Minibinder variants against a Yarrowia Pop8-like protein

The target was the Ribonucleases P/MRP subunit Pop8-like domain-containing protein from Yarrowia.

Target sequence: MHSKVVTQPEWSYFELELTTENNRSQGSLFDILTWNRTITAALSQLYGQVGEALHFDILQHFFAGKRQACIVRVPSDCRDKFQAAVAGFQGSLDSLGSGDLQCGILVVRVSNSMVGVCGPRRF

Starting binder sequence: SELEVRQSKTALDEKGVEFFRLLNRLQATSSPKEAAKIKKQMKQVFKEAAAALKIVAKADPQFAEDFVNILKYFLNQ

The two are predicted to dock like this:
Amino acid sequence: MHSKVVTQPEWSYFELELTTENNRSQGSLFDILTWNRTITAALSQLYGQVGEALHFDILQHFFAGKRQACIVRVPSDCRDKFQAAVAGFQGSLDSLGSGDLQCGILVVRVSNSMVGVCGPRRF
Amino acid sequence: SELEVRQSKTALDEKGVEFFRLLNRLQATSSPKEAAKIKKQMKQVFKEAAAALKIVAKADPQFAEDFVNILKYFLNQ
Repeated sequence: MHSKVVTQPEWSYFELELTTENNRSQGSLFDILTWNRTITAALSQLYGQVGEALHFDILQHFFAGKRQACIVRVPSDCRDKFQAAVAGFQGSLDSLGSGDLQCGILVVRVSNSMVGVCGPRRF
Repeated sequence: SELEVRQSKTALDEKGVEFFRLLNRLQATSSPKEAAKIKKQMKQVFKEAAAALKIVAKADPQFAEDFVNILKYFLNQ
């Protein structure tokens, strides 16, 4: 047990959405493995092998309207690194029926608690 | 106390994570028997949050209300 003072949240929670070039159709619902690979690719793109080791838990995955979305938590001391990597991600999704469809990730919500991200979004 | 409220909010977050892991299993199963078992487990996790909810509701009623509403929303799906 370390002497760390428990006045800081241990986790940061993110709602992420997949964006596609010209808002093209994203196909069928991703499974958790697809989100895991996508987020790992984003981390690797910015940080290489060190980024691939960054811990995250995928808590939910769903459609938010036309876009794939997920809820993820990361250790709070990784919050800024995680956010930079996913927000800056540029990739290609062959699973959407086009071999060169460009995609990225939008950070929709960030919170220090589950309740800040895990409910239905308000309009 | 402030520390007790923070510890209770952390406990609620961990119960919420347990709940959503069960929800993922529920959404992945095609067995009605397994689905019923998982829903029972989800209700039990919500019940286990009661002590922490009492503490949080006195200090931060919006947080407690949001927690309850989120879990109820998904239980009623």

All structures and changes in binding reported here were computed, not measured.

Variant 1. After K9→M and L53→S, predicted affinity was lower than that of the starting design, which remained the incumbent. Neither K9 in binder helix 1 nor L53 in helix 2 had kept steady contact with the target, yet the variant could not be placed reliably. The contacts did not explain the loss.

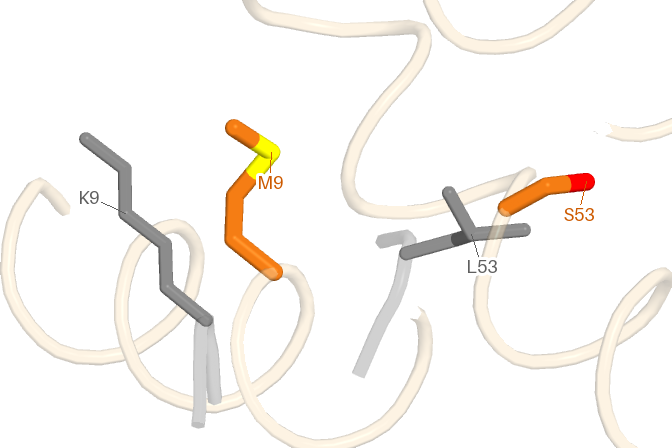
K9→M and L53→S, with old side chains in gray and new ones in orange; target residues, blue in these close-ups, are too distant to appear here. Here and below, any dashes link polar atoms that lie close in one sampled model; the text counts only contacts that most of the models share.

Variant 2. The mutant with D13→K, E14→W, F63→I and F74→H looked like a large step backward in the predictions, with no dependable binding geometry. In helix 1, D13 had hydrogen-bonded to the backbone of target M114, and E14 had formed a salt bridge with target R73. Lysine and tryptophan could not accept those bonds. In helix 3, F63 had rested against target S113 and V115, while F74 had only grazed the target.

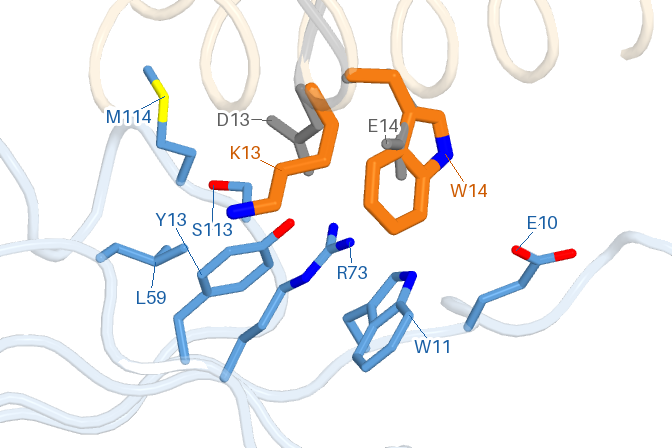
D13→K and E14→W overlaid on the earlier pose, near target R73, S113 and M114.

Variant 3. With V17→W and F63→A in place, the binder was predicted to fall far short of the incumbent, and its placement was uncertain. V17 in helix 1 had fitted against L59 and R73 on the target's strands. Tryptophan may have crowded that spot, while alanine gave up the ring that had covered target V115.

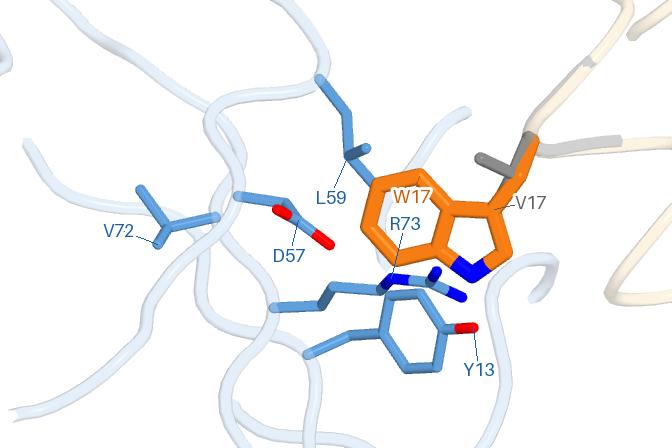
V17→W overlaid on the earlier pose, near target D57, L59 and R73.

Variant 4. For R21→K, N24→V, F63→L and L71→E, the computed outcome was much looser binding, without a trustworthy pose. In helix 1, R21 had paired with target D57, and N24 had hydrogen-bonded to the backbone of target L59. Lysine kept the charge, but a valine side chain cannot hydrogen-bond. The other edits shrank F63 and put a charge where L71 had brushed target M114. No single cause could be isolated.

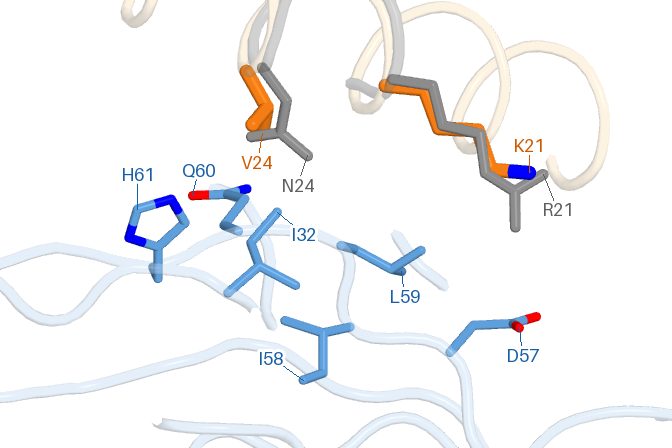
N24→V and R21→K overlaid on the earlier pose, near target I32, D57, L59 and Q60.

Variant 5. D13→S and E14→Q were expected to weaken the complex, and no reliable pose emerged. Both positions stayed polar but lost their negative charge. This suggested that polarity alone could not replace the hold of D13 on the target M114 backbone, the pairing of E14 with target R73, or both.

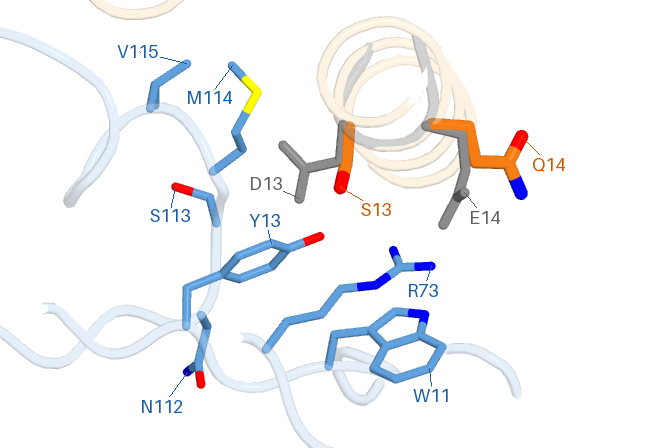
D13→S and E14→Q overlaid on the earlier pose, near target R73, S113 and M114.

Variant 6. After K43→E and Y73→F, predicted affinity was much higher, and this variant became the incumbent. Position 43 in helix 2 had no lasting target contact before or after. In helix 3, Y73 had leaned on target P120, whereas the phenylalanine made no steady contact. Binder D66 gained a salt bridge with target R122, so the benefit may have been indirect, through a better seating of helix 3 along that loop.

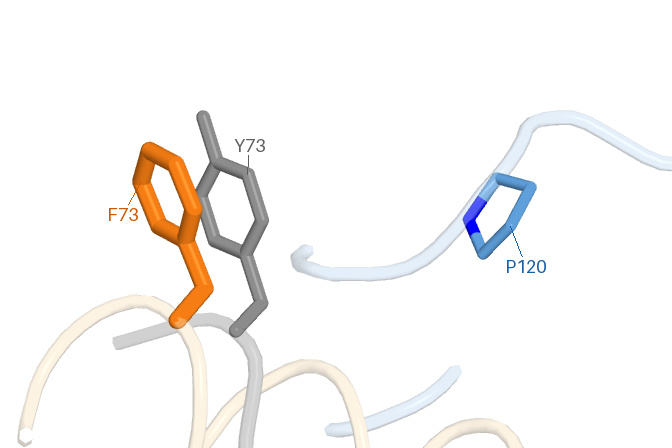
Y73→F, with target P120.

Variant 7. The A51→G and N69→Y mutant looked like an improvement in the model, and both edits were carried forward. N69 in helix 3 had made no steady contact, but the tyrosine lay against target P120, and binder I70 also reached target M114. Aromatic rings sit well on proline, making the tyrosine the likelier contributor, though it was not tested alone. Position 51 in helix 2 stayed out of the interface.

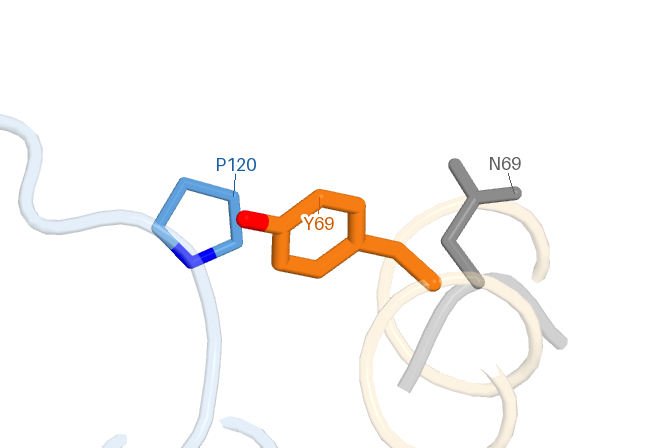
N69→Y, with target P120.

Variant 8. With G16→L, A52→P, L53→Y and V68→L in place, the binder was predicted to outbind the incumbent, and replaced it. G16 in helix 1 had scarcely reached target M114, while leucine covered both M114 and V115, plausibly filling a hydrophobic gap. The other three positions made no steady target contact before or after. Binder N24 gained a hydrogen bond to target Q60 and Y69 extended to target G119, while I70 lost target M114.

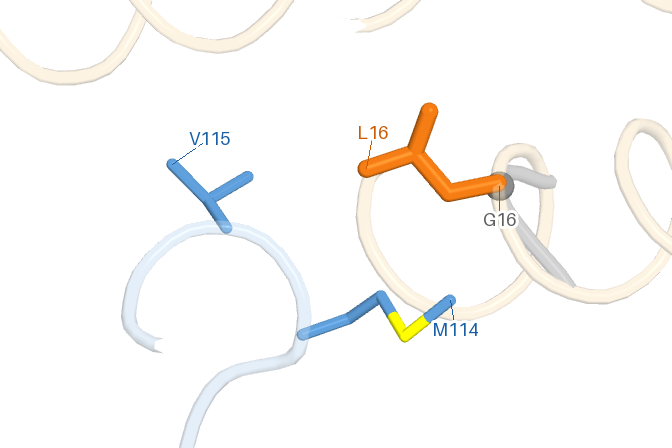
G16→L, with target M114 and V115.

Variant 9. For L16→K, Q27→H, D66→G and F74→L, binding was computed to be far looser than the incumbent's, with no credible placement. Lysine brought a charge to the hydrophobic patch at target M114 and V115, and glycine removed the salt bridge to target R122. Leucine replaced a ring that had been lying against target Q60 and F62, while Q27 had been peripheral. Several of these changes could have contributed.

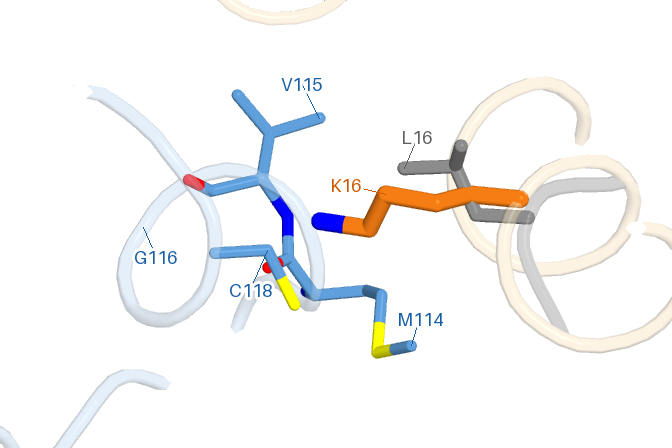
L16→K overlaid on the earlier pose, near target M114, V115 and C118.

Variant 10. R21→D and Y69→N were expected to weaken the complex greatly. Aspartate lost the salt bridge to target D57, which would probably repel it, and asparagine lost the contacts with target G119 and P120. Binder E14 and V17 also came away from target R73. Both helices thus gave up contacts at once.

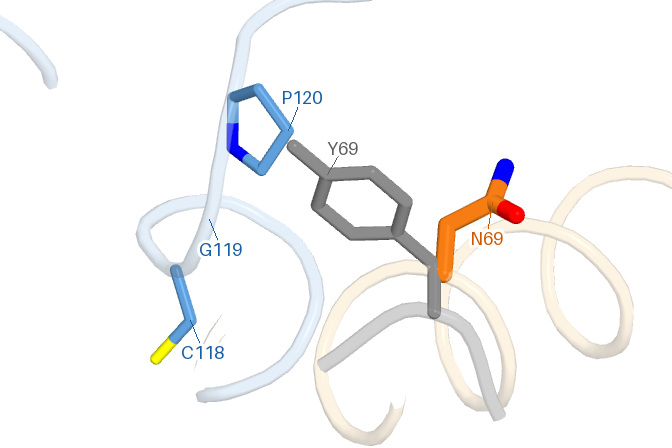
Y69→N, with target C118, G119 and P120.

Variant 11. After F63→L and Y69→L, predicted affinity was lower. L63 still met target V115 and L69 still met target P120, but the contact with target G119 disappeared. Binder N24 picked up target I32 without making up the difference. The broader aromatic surface seemed preferable at one or both positions.

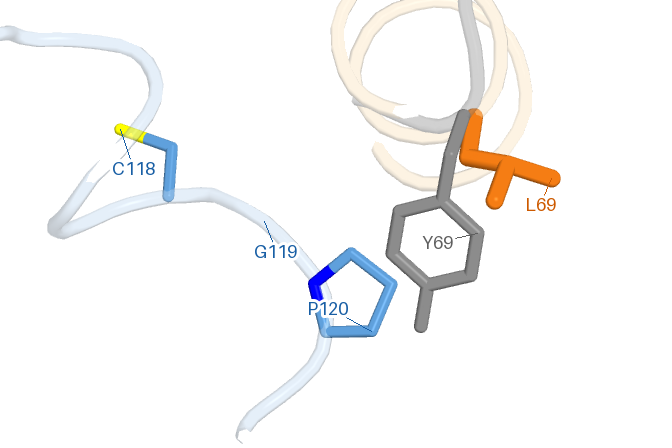
Y69→L, with target C118, G119 and P120.

Variant 12. The mutant carrying E2→D, E14→Q, F67→L and I70→P looked like a step backward in the predictions. Position 2 stayed clear of the target, glutamine lost the salt bridge to target R73, and L67 retained target V115. I70 had spanned target V115, C118 and G119, but proline kept only C118 and may have distorted helix 3. Binder L16 gained target C118, while V17 and F20 lost target R73 and L59, respectively.

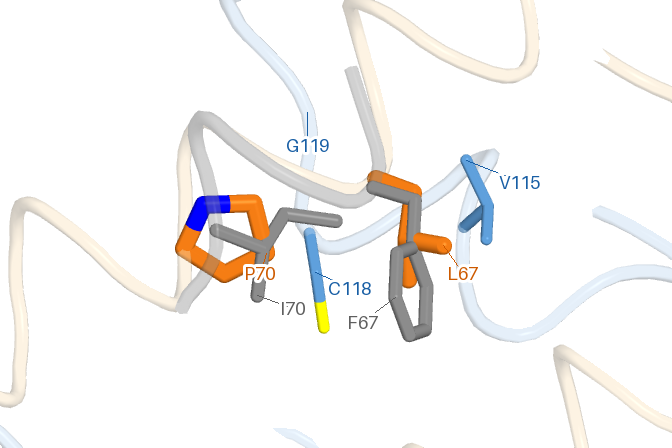
I70→P and F67→L, with target V115, C118 and G119.

Variant 13. With V17→D, F67→V, Y69→L and I70→T in place, the binder was predicted to underperform the incumbent badly. D17 bonded to target Y13 and R73, but E14 lost its own bridge to R73. In helix 3, V67 hardly reached target V115, L69 lost target G119, and T70 lost V115 while hydrogen-bonding to the G119 backbone. Binder L16 and F20 also shed contacts. The new polar bonds apparently did not repay the lost hydrophobic coverage.

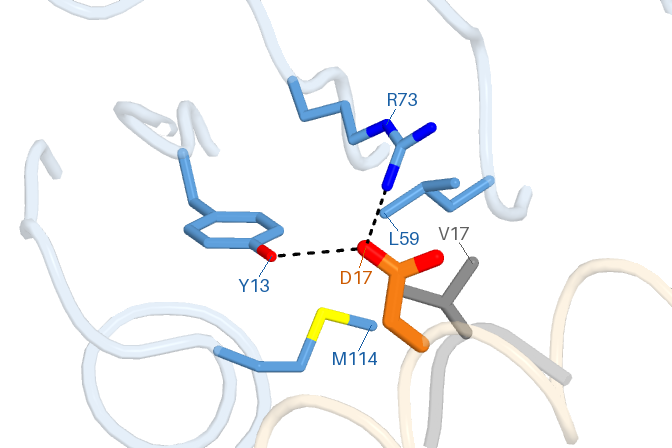
V17→D, with target Y13, L59, R73 and M114.

Variant 14. For R6→V and V17→E, computed binding was on par with the incumbent, which was kept. Valine removed only a glancing contact with target V5. E17 gave up target L59 but hydrogen-bonded to target Y13, bridged to R73 and touched M114. Meanwhile, binder E14 and R21 lost their salt bridges and L16 lost target V115, so gains and losses probably cancelled.

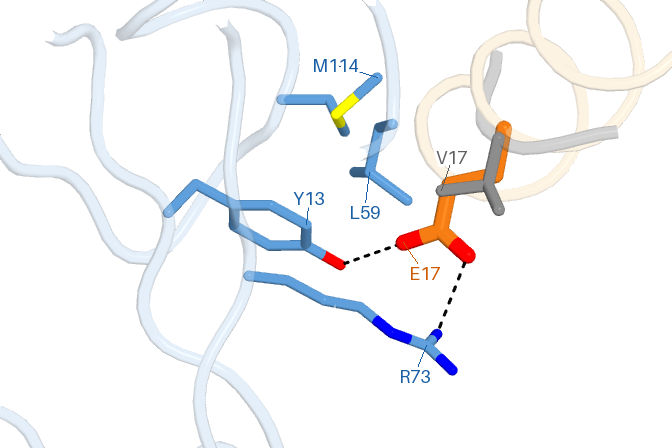
V17→E, with target Y13, L59, R73 and M114.

Variant 15. R6→K and P32→A were expected to leave the complex about as stable as before, and neither was carried forward. Position 6 in helix 1 exchanged a faint contact with target V5 for one with T7, and position 32 in helix 2 remained outside the interface. Neither appeared to contribute much.

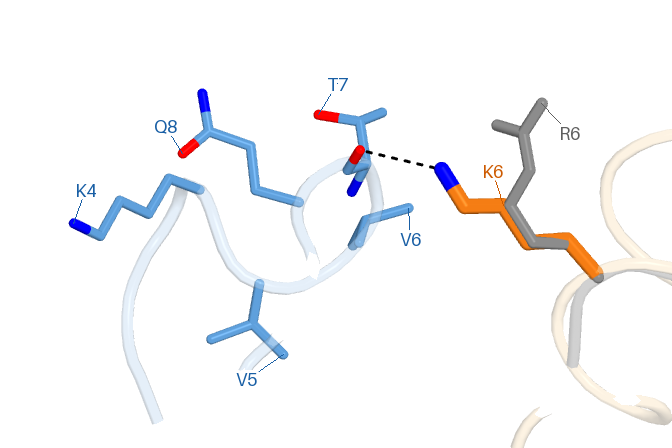
R6→K, with target V5, T7 and their neighbors.

Variant 16. After D13→E and I70→L, predicted affinity was much lower, conservative as the edits were. The longer E13 kept hydrogen bonds to target S113 and the M114 backbone but lost the one to the V115 backbone. L70 lost the fit against target V115, C118 and G119, only skimming M114 and V117. Binder L16, F20 and Q62 each lost a contact too. Exact length or branching probably mattered at one or both sites.

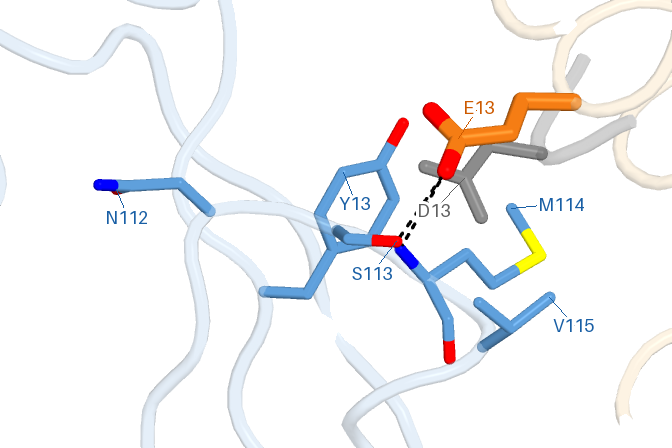
D13→E, with target S113, M114 and V115.

Variant 17. The D13→I and I70→V mutant looked like a large step backward computationally, and could not be positioned with any certainty. Isoleucine could not reproduce the aspartate's hydrogen bonds to target S113, M114 and V115. Valine kept the branching at position 70 but offered less surface to target V115, C118 and G119.

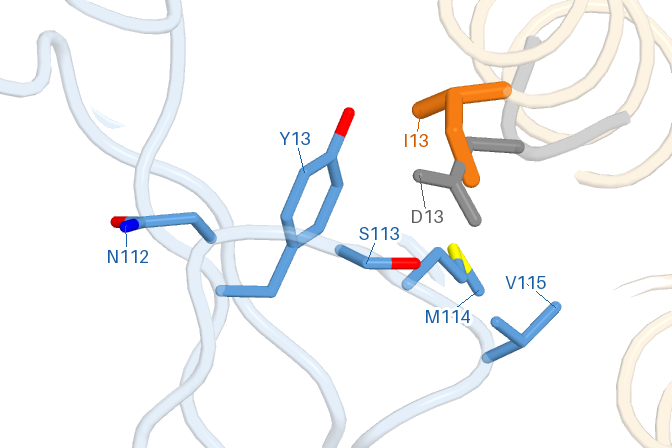
D13→I overlaid on the earlier pose, near target S113, M114 and V115.

The best design overall was variant 8, which had a confidently modelled interface and was predicted to bind far better than the start. It carried G16→L, K43→E, A51→G, A52→P, L53→Y, V68→L, N69→Y and Y73→F.

Final binder sequence: SELEVRQSKTALDEKLVEFFRLLNRLQATSSPKEAAKIKKQMEQVFKEAAGPYKIVAKADPQFAEDFLYILKFFLNQ

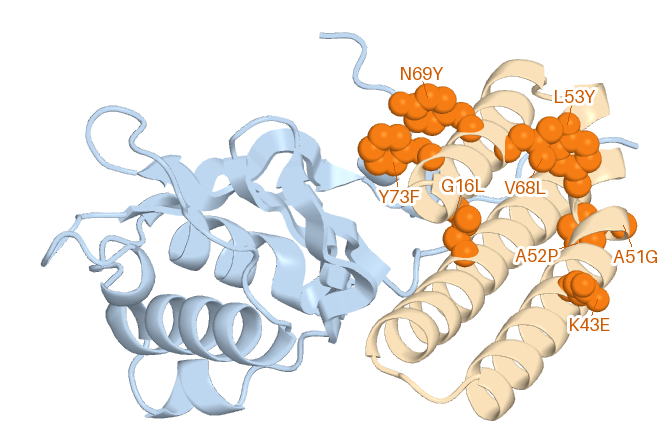
The final complex, with the target in pale blue, the binder in pale orange and side chains that differ from the start as orange spheres.

The predictions favored a binder whose helices 1 and 3 covered the target from S113 to R122. Hydrophobic L16, F20, F63, F67 and I70 shared the patch at target M114, V115 and C118. Aromatic Y69 lay over target G119 and P120, and F74 against target Q60 and F62. Position 17 accepted either valine against target L59 or glutamate bonded to target Y13 and R73.

Around this core, the favored polar residues were a short acid, D13, for target S113 and the neighboring backbone, and N24 for target L59 and Q60. Binder E14, R21 and D66 complemented the charges of target R73, D57 and R122, respectively.

Every variant that replaced D13, F63 or I70 was predicted to bind worse, although each also carried other edits. With the same caveat, the predictions argued against a charge at binder position 16, tryptophan at 17, an acid at 21, and smaller side chains at 67 and 69.